Interviewer: The target is the C-terminal domain-containing Gag p24 protein of a retrovirus, from Sylvioidea, with this sequence: MPTKDPRQSYITIKQSPSEPFLEFIDRLRGVVENQTEDQELQQRLILEVAQSNASDVCKRIILGLPVSSPPTLDLLIETCTKQVIMDPDEQWKWSGPRGQIAA

The starting design, a 68-residue minibinder, is: ESELKRILIKLLEVLLRIAKRRGNKDLERQVEDLLRRVDEIDGDDDDDYYDLFNGLEKIIIKLRRSRR

A model of the two together, with the target as the first chain:
Amino acid sequence: MPTKDPRQSYITIKQSPSEPFLEFIDRLRGVVENQTEDQELQQRLILEVAQSNASDVCKRIILGLPVSSPPTLDLLIETCTKQVIMDPDEQWKWSGPRGQIAA
Amino acid sequence: ESELKRILIKLLEVLLRIAKRRGNKDLERQVEDLLRRVDEIDGDDDDDYYDLFNGLEKIIIKLRRSRR
Repeated sequence: MPTKDPRQSYITIKQSPSEPFLEFIDRLRGVVENQTEDQELQQRLILEVAQSNASDVCKRIILGLPVSSPPTLDLLIETCTKQVIMDPDEQWKWSGPRGQIAA
Repeated sequence: ESELKRILIKLLEVLLRIAKRRGNKDLERQVEDLLRRVDEIDGDDDDDYYDLFNGLEKIIIKLRRSRR
């Protein structure tokens, strides 16, 4: 068995640029659930690592959220899934006019 | 500074907030000690992060509560 290495820990799980946010969260959740049975702690750890280790696109989306308190994980998943589908390229210059296109 | 350092600090701050809310002064002090030790890391030495990560995991295990 490989040794426990921080590079295999939940703190190093990062979203790849081409990876859907939900799949990234699923990988992260699986590892965090092995670390603790405390559901509140699980949710907090997942939330912090997701915000820190999301792709640049998803981080930008998360920073734009109008929140006065920490967002929920459900909000991150919904927002990042919808925004990435709407603009699958990481080149925002090809997204066209600012918010003029309704889906 | 290292991306691992930033993540460790954020996670320790989460643990601190939870320890304070649950009234666990022992774990609160342990988290504060780890935060000070993380702040003292001056480079990207993985061995230093291993030790702090192990401390963080011990606090995660001890932070269990019987509440449902």

Where do they meet?

Designer: The binder's helices 1 and 3 cover a hydrophobic patch formed by the target's Y10, I11, L41, L45 and V49, bordered by its charged D38, E40, R44 and E48. Every structure and outcome here is computed rather than measured.

Interviewer: The first trial replaces the binder's F53, which rests on the target's I11. What's the verdict on F53I?

Designer: Favourable: predicted binding improves, and the replacement stays. I53 keeps that contact, and the binder's E57 gains a hydrogen bond to the target's S9. The smaller side chain may let helix 3 settle better.

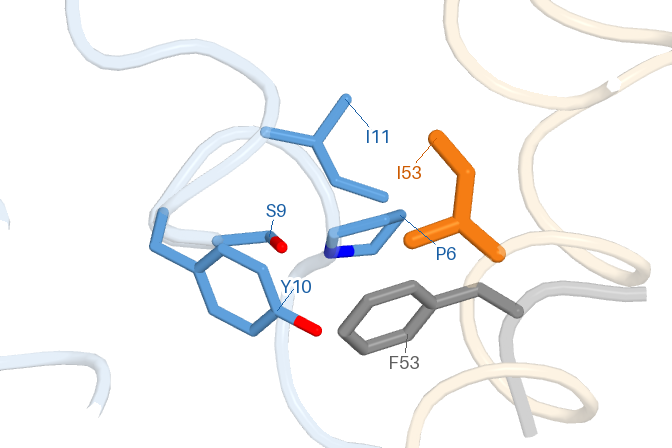
F53I near the target's P6, S9, Y10 and I11, with the old side chain gray, the new one orange and target residues blue. Here and below, any dashes link polar atoms that lie close in one sampled model; the description keeps to bonds found in a majority of the models.

Interviewer: Binder D47 has no steady contact, and R64 grazes the target's T36 and D38. How does D47Y with R64K compare with the best design so far?

Designer: It matches it closely in predicted affinity, so neither is kept. Y47 only brushes the target's R7, and K64 remains a peripheral positive charge.

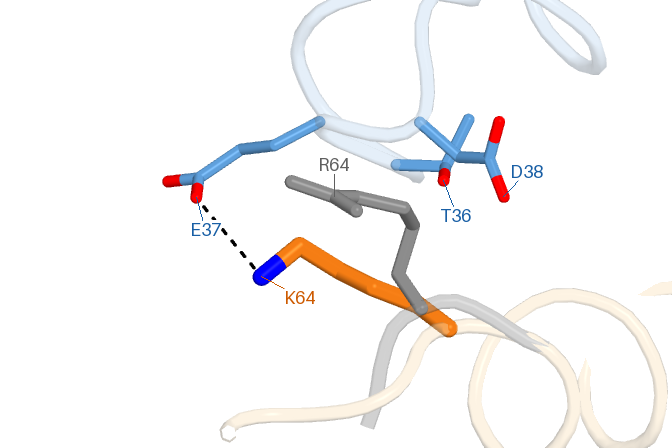
R64K beside the target's T36, E37 and D38.

Interviewer: Binder K10 skims the target's E48 and S52, while R17 sits near the target's R44 without engaging it. Do K10R and R17E weaken the interaction?

Designer: No, it is predicted to tighten, and both carry forward. R10 forms a salt bridge with the target's E48, and E17 with its R44. Turning a likely repulsion into an attraction plausibly helps, though the two replacements aren't separated.

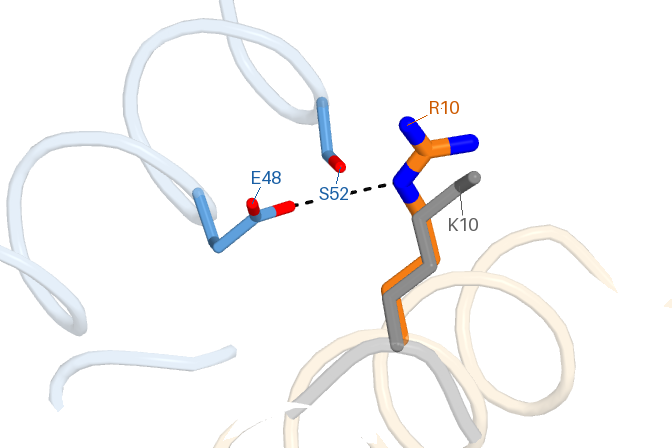
K10R with the target's E48 and S52.

Interviewer: Binder I7 lies against the target's I11, V49 and S52. Describe how the I7L variant binds.

Designer: In the model, about as well as the best design so far, so I7 stays. Leucine covers the same residues, as might be expected of an isomer.

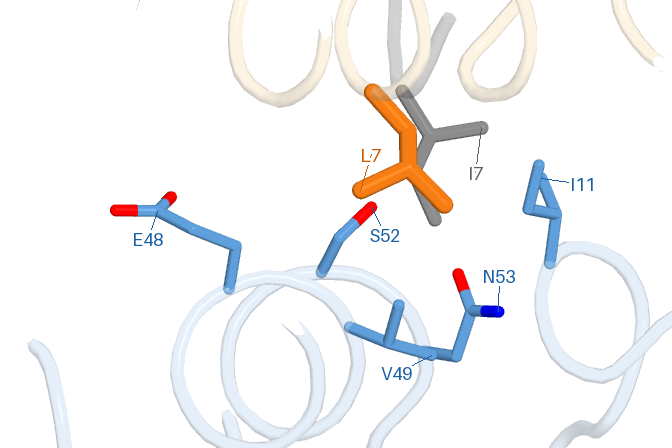
I7L among the target's I11, V49 and S52.

Interviewer: Binder E1 makes no lasting contact, and I60 touches the target's Y10, T36 and L45. Does binding survive E1S with I60V intact?

Designer: Yes, and the prediction improves, so both are adopted. S1 stays clear, and V60 keeps T36 and L45. The binder's L56 now reaches the target's I11 as L8 leaves it, and E57 hydrogen-bonds to the target's T3. Valine may let helix 3 reseat, but I can't credit it alone.

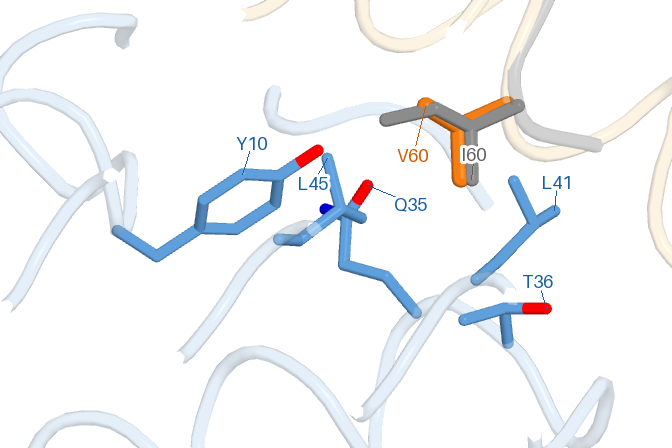
I60V near the target's Y10, T36 and L45.

Interviewer: Binder I7 now touches the target's I11, E48, V49 and S52, and R64 leans on its T36. What's the verdict on I7L with R64A?

Designer: Favourable, with stronger predicted binding, and both are kept. L7 holds I11, V49 and S52, while A64 meets the target's D38. The binder's L8 regains I11, and R67 forms salt bridges with the target's D38 and E40. I7L alone was neutral, which points toward R64A, although that was in a different background.

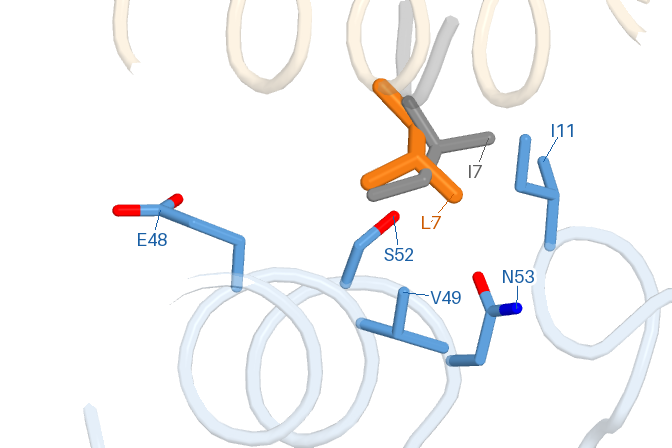
I7L facing the target's I11, E48, V49 and S52.

Interviewer: Binder L56 contacts the target's I11, and K58 has no regular partner. How does L56I with K58Q compare?

Designer: Its predicted affinity is level with the best design so far, so both are set aside. I56 still reaches I11, apparently an equivalent contact, and Q58 only grazes the target's K4.

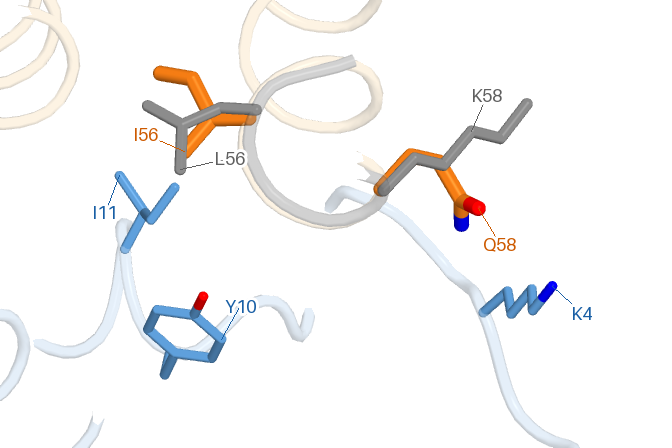
L56I and K58Q with the target's K4, Y10 and I11.

Interviewer: Binder Y50 no longer touches the target steadily, while R67 pairs with its D38 and E40. Do Y50V and R67A weaken the interaction?

Designer: No, the modelled interaction is essentially unaffected, and neither is kept. V50 makes no contact, and A67 loses the salt bridges. They seem dispensable, perhaps because the binder's R21 and R22 already serve that acidic patch. That also makes them a doubtful explanation for the earlier gain.

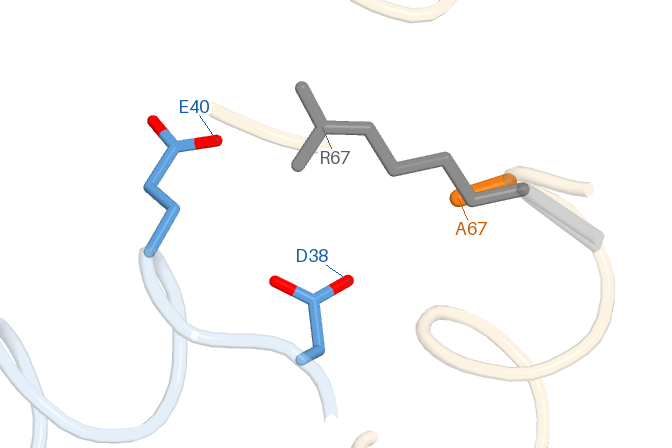
R67A beside the target's D38 and E40.

Interviewer: Binder K20 has no stable contact. Describe how the K20R variant binds.

Designer: Much as the best design so far does, by prediction, so K20 stays. Arginine keeps the charge and likewise finds no partner.

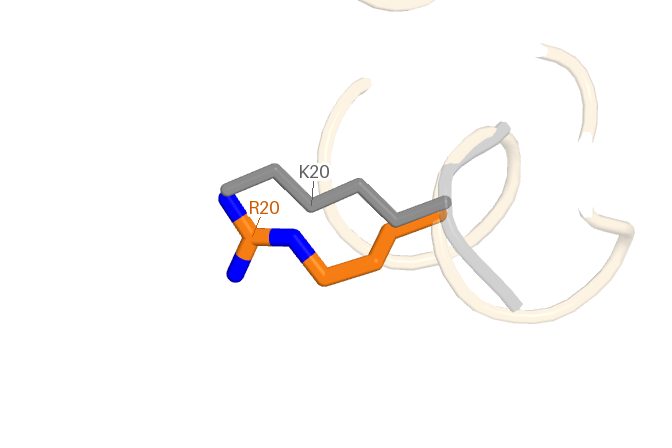
K20R, with no target residue close enough to draw.

Interviewer: Binder L16 and K58 are both off the interface. Does binding survive L16I with K58Q?

Designer: Yes, it is predicted to be intact but no better, so neither is adopted. Neither new side chain engages the target.

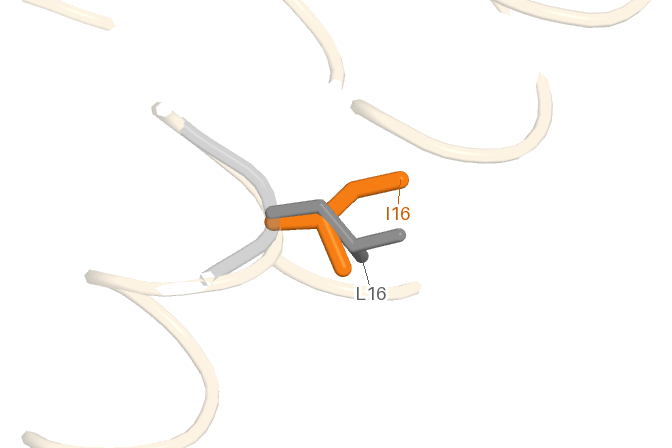
L16I, with no target residue near enough to show.

Interviewer: Binder L8 touches the target's I11, and D47 holds nothing. What's the verdict on L8I with D47Y?

Designer: Neutral: computed binding is unchanged, and both are dropped. Y47 finds no steady partner and I8 loses I11, suggesting that this contact is secondary.

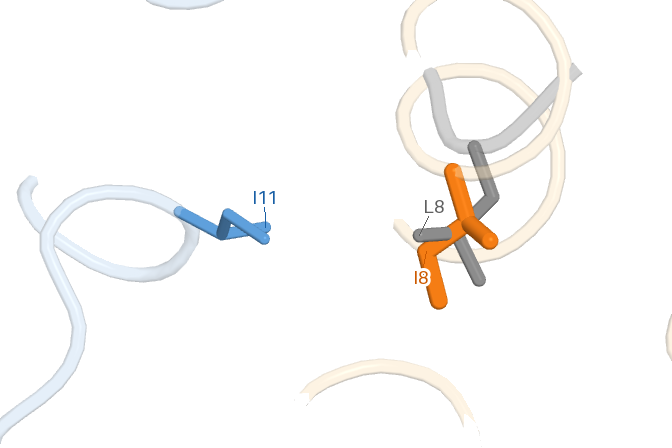
L8I near the target's I11.

Interviewer: Binder L11 nestles among the target's I11, L45, E48 and V49, and I18 rests on its E40 and L41. How does L11V with I18N compare?

Designer: It falls far short in predicted affinity and is discarded. V11 reaches only the target's I11. N18 keeps L41 and hydrogen-bonds to the target's D38, but the binder's R22 loses E40. Valine probably leaves a gap, and polar asparagine may suit L41 poorly. Either could dominate.

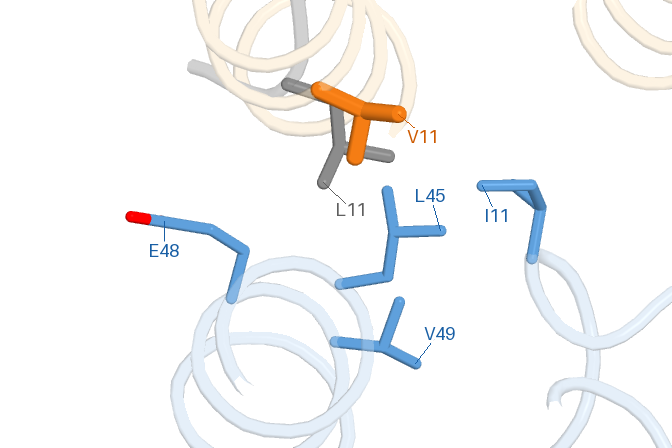
L11V with the target's I11, L45, E48 and V49.

Interviewer: Binder L7 covers the target's I11, V49 and S52, and L63 sits on its L41. Do L7F and L63A weaken the interaction?

Designer: Yes, the predicted loss is large, so both leucines stay. F7 touches the same residues, but the binder's L11 loses the target's V49, and A63 hardly reaches L41. The ring may crowd its neighbour while alanine leaves L41 poorly covered.

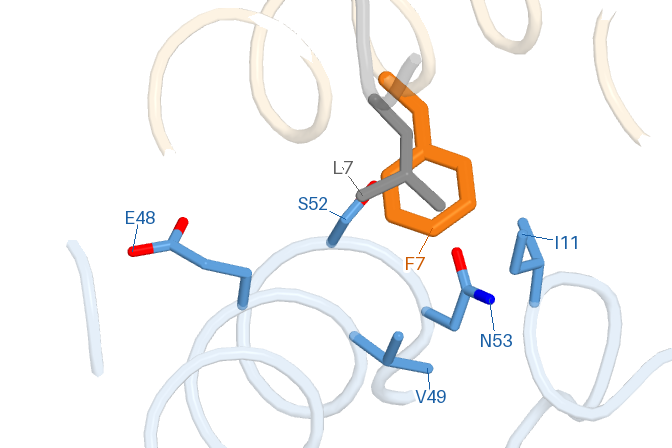
L7F against the target's I11, V49 and S52.

Interviewer: From those same leucines, describe how L7D with L63I binds.

Designer: More weakly than the best design so far, the model says, so it isn't kept. D7 retains only the target's I11, while I63 still meets its L41. I suspect the cost of placing a charge on a hydrophobic surface, though isoleucine could contribute.

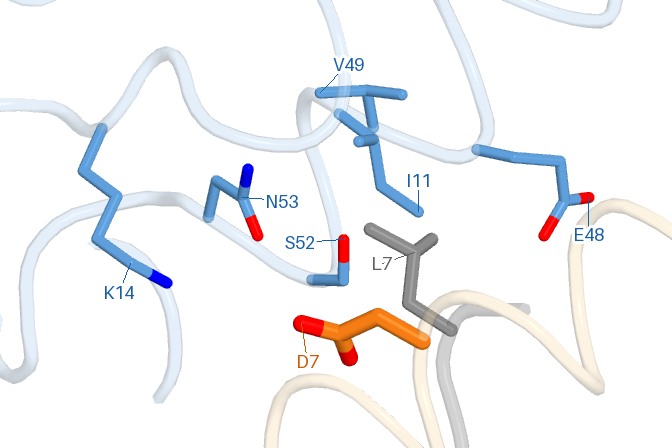
L7D near the target's I11, E48, V49 and S52.

Interviewer: Binder E32, on helix 2, and Y50 both lack steady contacts. Does binding survive E32R with Y50A?

Designer: Yes, predicted binding holds without improving, and neither carries forward. Both new residues stay off the target. The binder's R67 lets go of the target's E40, again at no apparent cost.

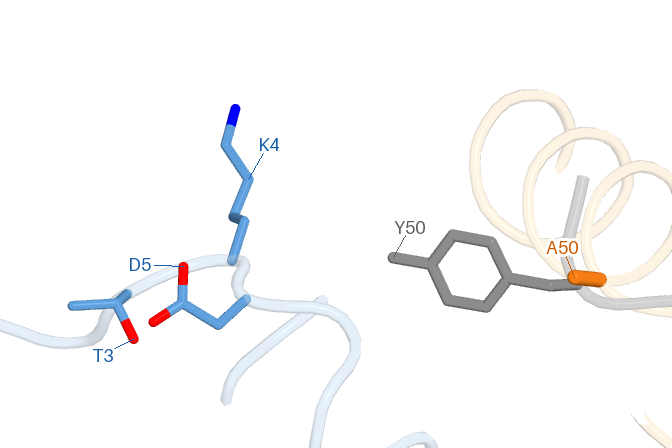
Y50A with the target's T3, K4 and D5.

Interviewer: Binder E3 now forms a salt bridge with the target's K59. What's the verdict on E3Q?

Designer: Neutral, with the same predicted binding, so E3 remains. Q3 hydrogen-bonds to the target's N53, K59 and the backbone of S52, which may compensate for the lost charge pair.

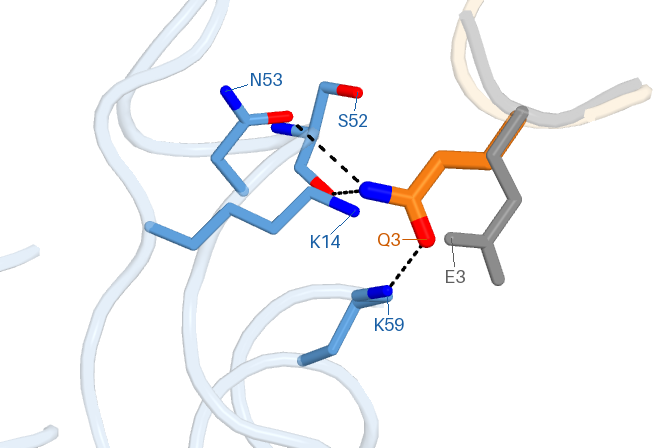
E3Q beside the target's S52, N53 and K59.

Interviewer: Binder L11 contacts the target's I11, L45, E48 and V49, and R21 pairs with its E40. How does L11F with R21I compare?

Designer: Its predicted affinity falls far below the best design so far, and both are rejected. F11 loses L45, I21 makes no steady contact, and the binder's L7 comes away from the target's V49 and S52. The ring may lever helix 1 off the patch, but the missing salt bridge could matter too.

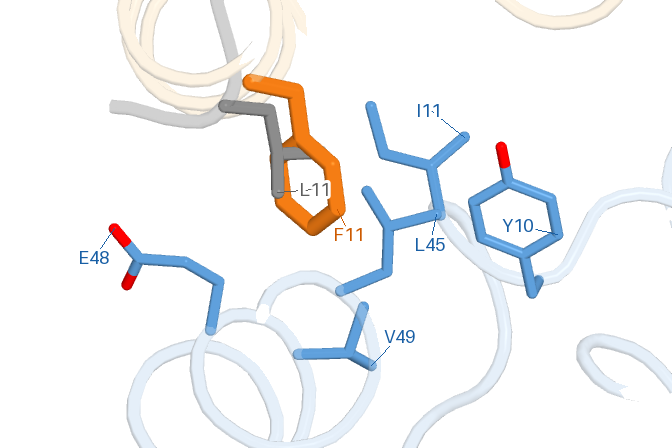
L11F among the target's Y10, I11, L45, E48 and V49.

Interviewer: Which design is best overall?

Designer: The one carrying E1S, I7L, K10R, R17E, F53I, I60V and R64A. It is predicted to bind far better than the start, with a confidently modelled interface.

Its sequence is: SSELKRLLIRLLEVLLEIAKRRGNKDLERQVEDLLRRVDEIDGDDDDDYYDLINGLEKIVIKLARSRR

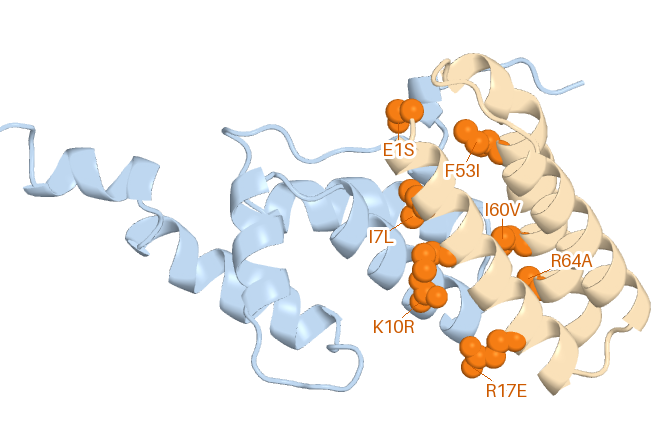
The final complex, with the target pale blue, the binder pale orange and side chains that differ from the start as orange spheres.

Interviewer: What does this target want from a binder?

Designer: The predictions favor medium-sized aliphatic side chains on the hydrophobic patch. On the binder, that means leucine or isoleucine at 7, leucine at 11 and isoleucine at 53 around the target's I11, V60 on its L45, and I18 and L63 on its L41. Around the edge they favor complementary charges: R10 for the target's E48, E17 for its R44, and R21 and R22 for its D38 and E40 patch. Alanine suffices at binder position 64, while 3, 47, 50, 58 and 67 tolerate the changes tried.

They argue against aromatic rings at binder positions 7 and 11, aspartate at 7, shrinking 11 or 63, a polar residue at 18 and losing R21. Each of those warnings comes from a paired replacement, so the individual costs remain uncertain.